# Redesigning a nanobody against a putative esterase

The target is a putative esterase of the alpha/beta hydrolase fold family, from Alcanivoracaceae.

Target sequence: MPARENAPFHGLLVPGLHGSDPDHWQQRWQSHLPWLHSLTLPDWQSTELAFWLDGLDLAANALSSPFVLIAHGFGCVAAAHWATTRPRRVAGLLLVAPALPETSPRRLPAPLTVPARLVASTSDPWMSLDEARRLARDWGCAFRNGGDLGHINSASGIGEWRQGFDDLRWLLSQRASRGTALTG

Starting nanobody, numbered sequentially along its chain: QVQLVESGGGSVQAGGSLRLSCAASGQNFSNYSMGWFRQAPGKEREGVAALYVSTGNTYYADSVKGRFTVSLDNAKNTVYLQMNSLKPEDTALYYCAADLLGSYSLGLAGLWKYWGQGTQVTVSA

All structures and binding outcomes here come from computation, not measurement.

## D to E at position 99, Y to I at position 104

What happens when the binder's CDR3 loop gets a longer acid at 99 and isoleucine for tyrosine at 104? Predicted binding is essentially unchanged, so the starting design remains the current lead. Neither version is placed reliably on the target, leaving no contacts to interpret.

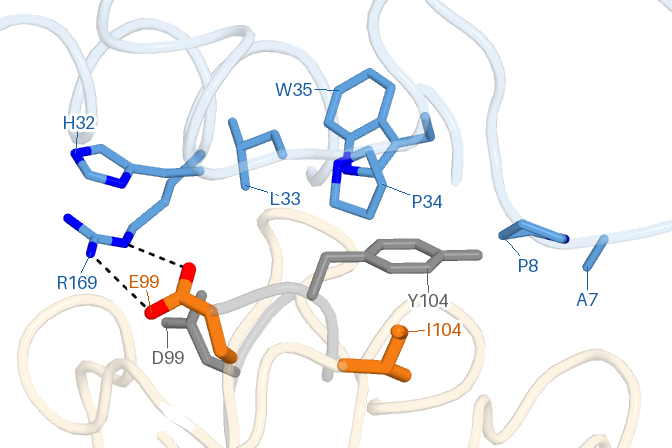
Binder substitutions D to E at 99 and Y to I at 104, with old side chains gray, new ones orange and target residues, including W35 and R169, blue. Only one of the repeated predictions is pictured each time, with dashes for its possible hydrogen bonds; the text counts only contacts that most of the models share.

## Y to D at position 52, L to P at position 108

How does an acid in the CDR2 loop combine with a proline in CDR3? The pair is predicted to be harmless but brings no gain, and is dropped. The model still gives no clear picture of where the nanobody sits.

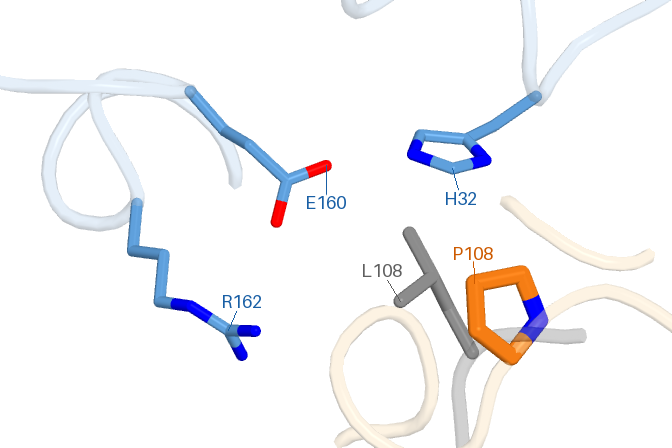
L to P at binder position 108, with target H32, E160 and R162.

## Y to N at position 52

Does a small, neutral amide in place of binder Y52 matter? The mutant comes out level in the prediction and is set aside. Its placement is too uncertain to say what the asparagine touches.

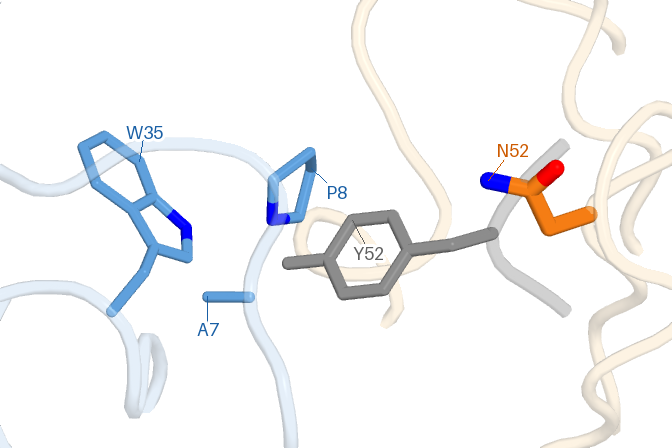
Y to N at binder position 52, with target A7, P8 and W35.

## Y to A at position 52

And if the same tyrosine is cut back to alanine? This is predicted to weaken binding, so Y52 stays. Since asparagine is tolerated, the position may need some size or polarity, though there are no dependable contacts to confirm it.

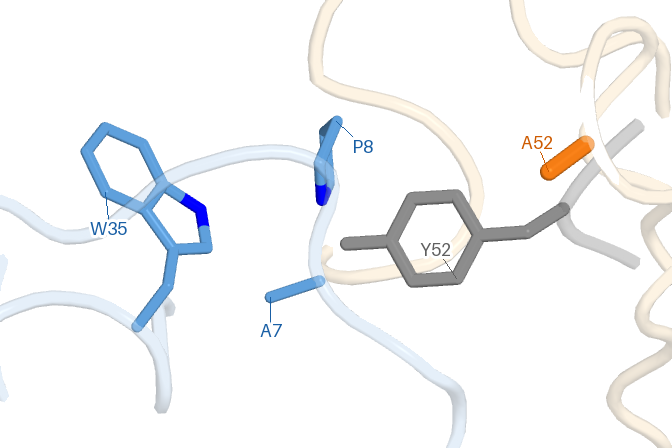
Y to A at binder position 52, with target A7, P8 and W35.

## L to P at position 108

What does proline at 108 do alone? It is predicted to improve binding, and this mutant becomes the current lead. The nanobody now takes a defined position, with its P108 resting against target H32. Proline restricts the backbone, so it may steady CDR3 in a useful shape. The earlier pairing with aspartate at 52 gives no gain, which suggests that the acid cancels the benefit.

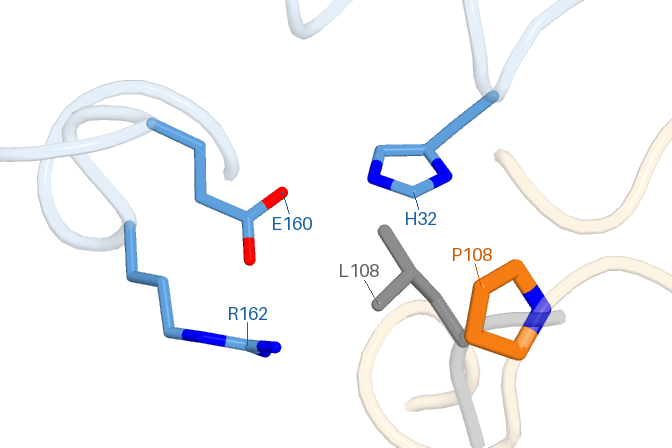
L to P at binder position 108, with target H32, E160 and R162.

## G to S at position 110

Can binder G110 take a small side chain? Serine is predicted to be harmless, and the current lead keeps its glycine. The glycine backbone hydrogen-bonds to target R162, whereas serine only grazes that residue. The contacts do not explain why losing the bond costs so little.

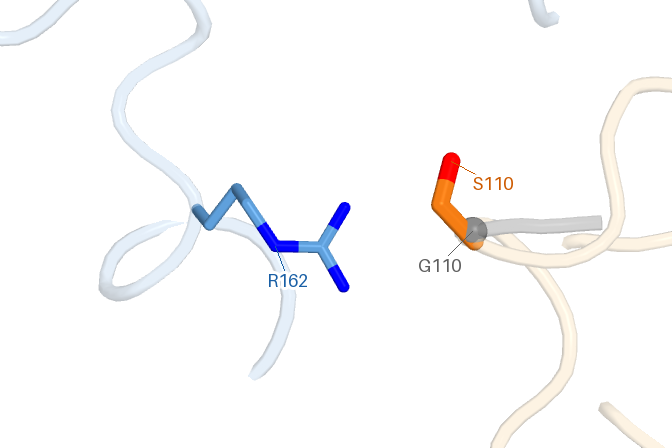
G to S at binder position 110, with target R162.

## L to F at position 100, Y to R at position 104

What about an aromatic ring at 100 and a positive charge at 104? Together they are predicted to impair binding and are discarded. In the current lead, L100 lies against target L172 and S173, and Y104 against target A7, P34 and W35. The mutant has no reliable placement. Phenylalanine may crowd the helix, or arginine may suit the nonpolar loop patch poorly, but the effects cannot be separated.

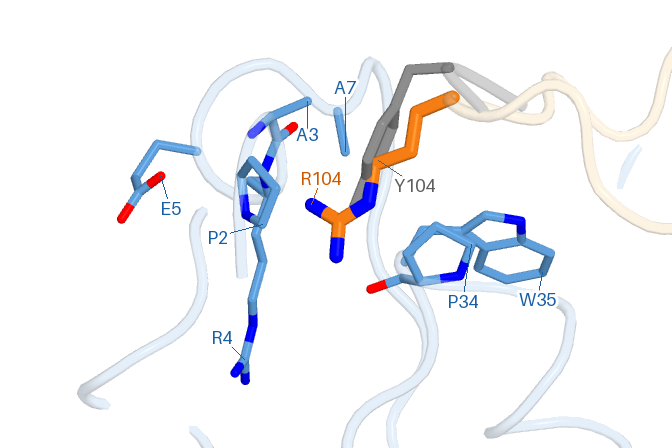
Y to R at binder position 104, overlaid on the earlier design's pose, with target residues including A7, P34 and W35.

## S to P at position 103, Y to G at position 104

How does CDR3 respond to a proline followed by a glycine? The mutant comes out ahead in the prediction and becomes the current lead. Binder S103 only brushes target P34 and W35, and P103 brushes just P34. G104 gives up the tyrosine's packing against target A7, P34 and W35, and the nanobody shifts.

These thinner contacts do not explain the gain. A rigid proline beside a flexible glycine often favors a turn, which may seat the loop better, though neither substitution can be credited alone.

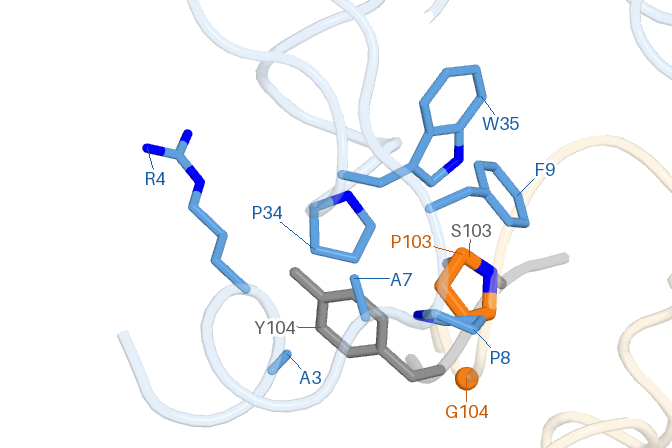
S to P at binder position 103 and Y to G at 104, with target residues including A7, P34 and W35.

## S to T at position 105

Does adding a methyl group to binder S105 change anything? Predicted binding holds steady, and serine stays. It skims target H32, while threonine makes no lasting contact, so this position seems to contribute little directly.

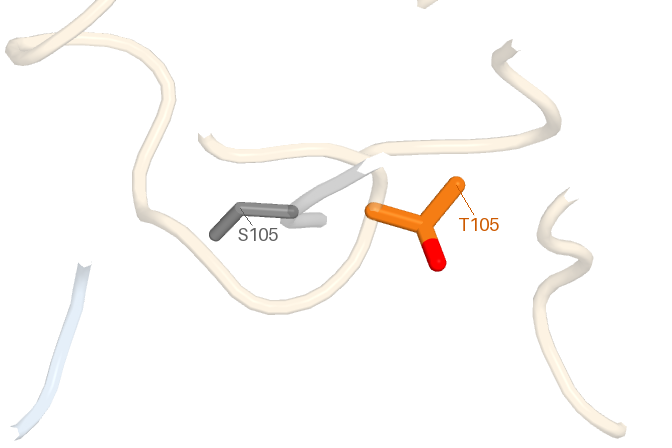
S to T at binder position 105, with the old binder overlaid on the new pose and no target residue near enough to draw.

## T to S at position 55, K to L at position 113

What follows from trimming binder T55 and removing the charge at 113? The pair is predicted to diminish binding sharply and is rejected. In the current lead, T55 lightly touches target P8, and K113 lies along target R169. The mutant no longer settles in a clear position. Losing a positive charge near target D166 is a plausible cause, but neither substitution is tested alone.

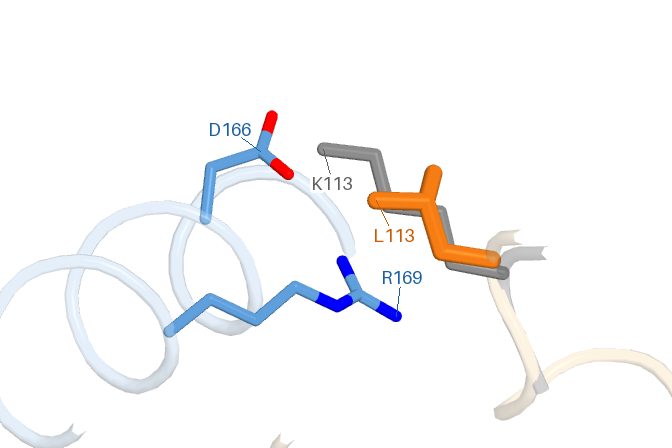
K to L at binder position 113, with target D166 and R169.

## S to Y at position 54, L to E at position 101

Suppose CDR2 gains a tyrosine while CDR3 trades a leucine for an acid: what then? The prediction is about even, so the current lead stands.

The mutant, however, docks differently. Where binder S54 grazes target P8, Y54 presses against P8, H10, P34 and W35 and hydrogen-bonds to H10. Binder L101 makes a backbone hydrogen bond to target W35 and nestles against F165, L168 and R169, whereas E101 forms a salt bridge with target R162. The new interactions may roughly repay the lost ones.

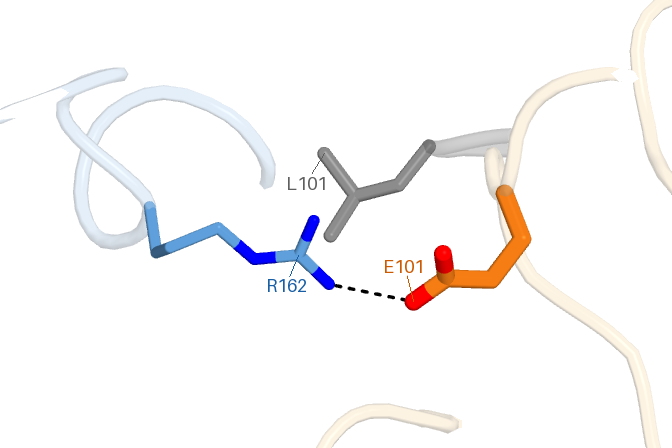
L to E at binder position 101, with target R162 and the old binder overlaid on the new pose.

## G to F at position 102

What if binder G102 becomes a bulky phenylalanine? This is predicted to boost binding greatly, and the mutant takes over as the current lead. Glycine scarcely reaches target L33 and W35, while the new ring packs against L33. The nanobody also shifts, bringing its L111 against target R162. The ring probably fills nonpolar space that glycine leaves empty and helps seat the rest of the loop.

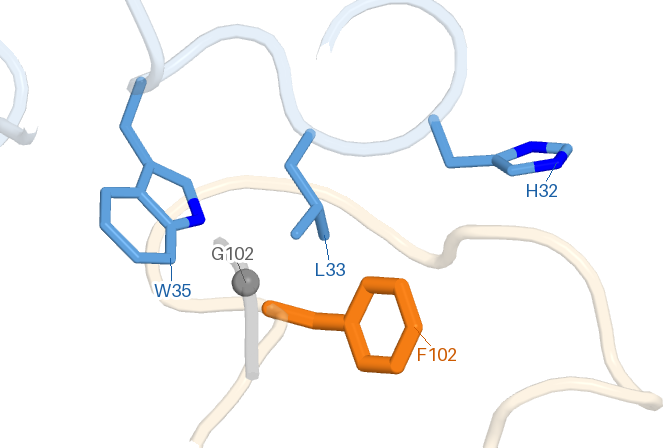
G to F at binder position 102, with target H32, L33 and W35.

## L to R at position 100

Can arginine stand in for binder L100? The substitution is predicted to be harmful, and leucine is retained. Leucine sits against target R169, L172 and S173, and arginine keeps only the contacts with L172 and S173. Repulsion between the new positive charge and target R169 is a likely reason.

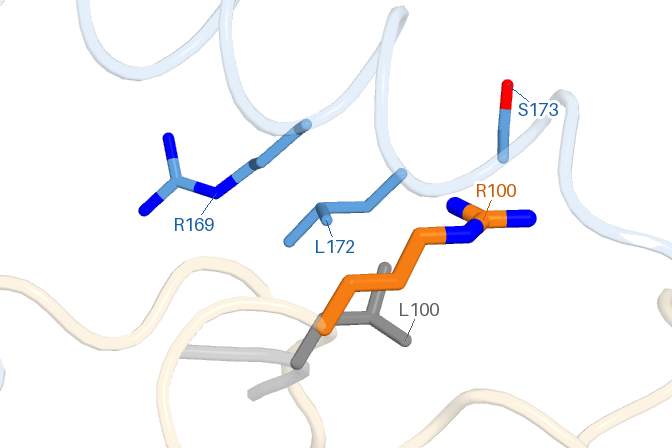
L to R at binder position 100, with target R169, L172 and S173.

## P to T at position 103

How does threonine compare with binder P103? The two tie in the prediction, and proline stays. In the current lead, proline now lies against target P8 and W35. Threonine covers both and also reaches target F9, so an added contact need not bring a gain. Either compact side chain appears to fit.

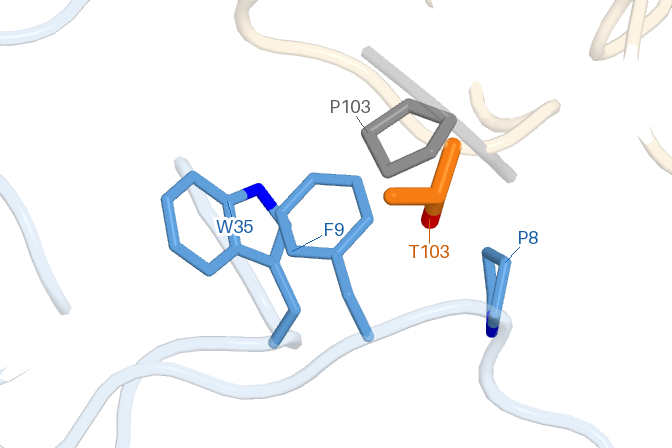
P to T at binder position 103, with target P8, F9 and W35.

## F to M at position 102

Does another hydrophobic residue serve in place of binder F102? Methionine comes out far behind in the prediction, so phenylalanine remains. M102 still meets target L33, but binder L111 loses its packing against target R162. That contact arrives with the ring and leaves with it, suggesting that a flat, rigid side chain positions the loop in a way neither glycine nor flexible methionine can.

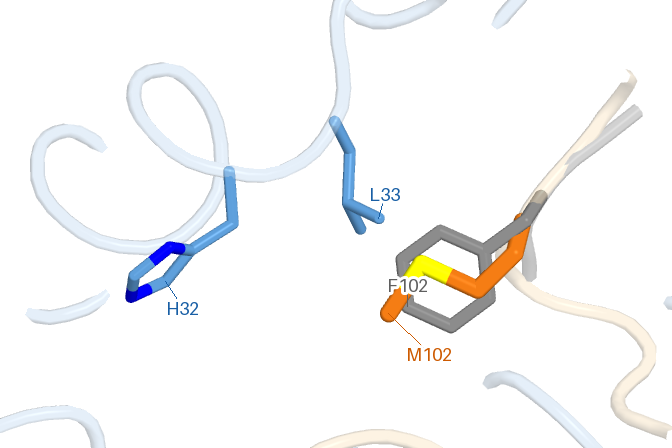
F to M at binder position 102, with target H32 and L33.

## N to S at position 57

What does shortening binder N57 in CDR2 do? It is predicted to be harmless, without benefit, and is not carried forward. The nanobody shifts, but neither residue keeps steady contact with the target, which may account for the indifference.

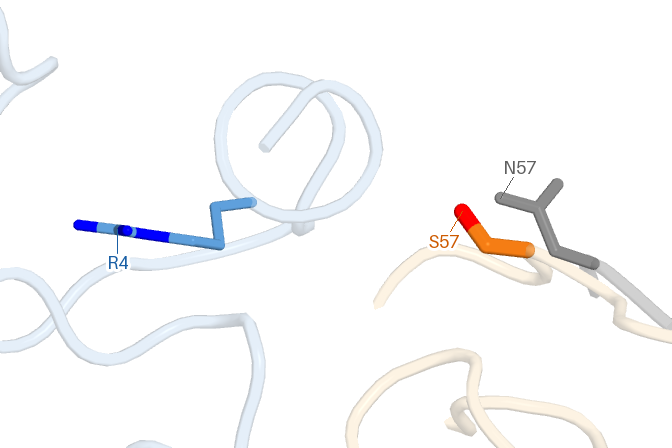
N to S at binder position 57, with target R4.

## Y to R at position 59, G to S at position 104

How does the binder fare with arginine at 59 and serine at 104? The pair is predicted to strengthen binding, and both substitutions are kept. Neither tyrosine nor arginine at 59 stays in touch with the target. S104 rests against target A7, where glycine makes no lasting contact. That packing may explain the gain, although an indirect effect of R59 cannot be excluded.

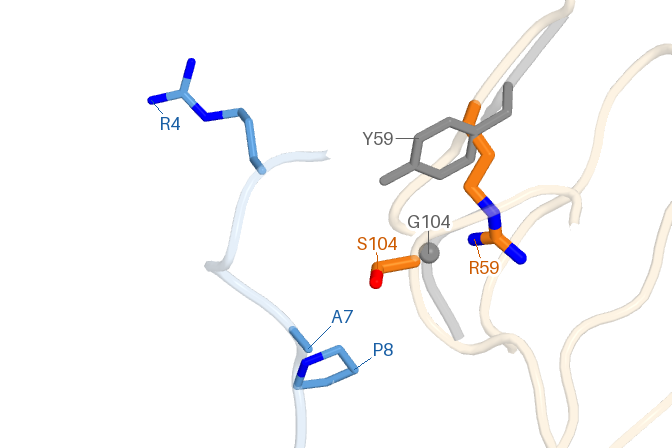
G to S at binder position 104 and Y to R at 59, with target R4, A7 and P8.

## The final design

The best design overall carries Y to R at position 59, G to F at 102, S to P at 103, Y to S at 104 (by way of glycine) and L to P at 108. It comes out far ahead of the start in the prediction, with a confidently modelled interface.

Final sequence: QVQLVESGGGSVQAGGSLRLSCAASGQNFSNYSMGWFRQAPGKEREGVAALYVSTGNTRYADSVKGRFTVSLDNAKNTVYLQMNSLKPEDTALYYCAADLLFPSSLGPAGLWKYWGQGTQVTVSA

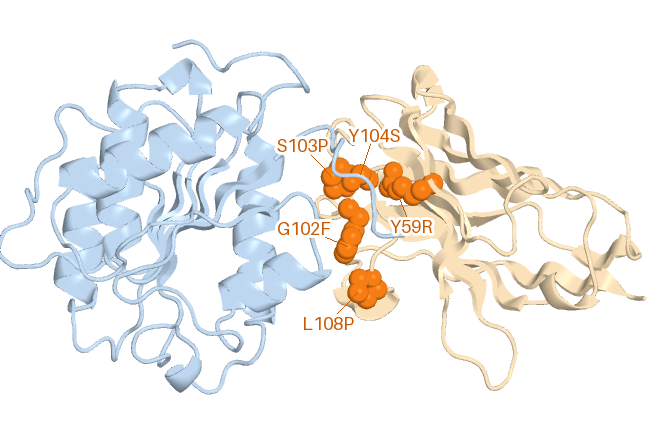
The whole final complex, with the target pale blue, the binder pale orange and side chains that differ from the start as orange spheres.

## What this target wants from a binder

The predictions favor a largely hydrophobic CDR3 spanning the target's loops and the helical face from R162 to S173. The clearest preference is for phenylalanine at binder position 102, against target L33. Leucines cover the helix: L100 meets target R169, L172 and S173, L101 meets F165, L168 and R169, and L111 meets R162 and F165 as well as nearby H32.

Polar contacts surround this packing. Binder D99 and K113 form salt bridges with target R169 and D166, respectively, suggesting a preference for an acid at 99 and a base at 113. The backbones of binder L101, G110 and L111 hydrogen-bond to target W35, R162 and R169, in that order. Outside CDR3, binder Y52 lies against target P8 and F9 and hydrogen-bonds to R175, while binder N31 bonds to the target backbone at L172 and R175. Many of these roles rest on the modelled structure alone.

Beside target A7, P8, F9 and W35, the predictions favor compact binder residues: proline or threonine at 103, and a small residue such as serine at 104. They also favor proline at 108, perhaps for loop shape. They disfavor glycine or methionine at 102, arginine at 100, and alanine or probably aspartate at 52. Phenylalanine at 100 with arginine at 104, and especially serine at 55 with leucine at 113, are predicted to be harmful as pairs.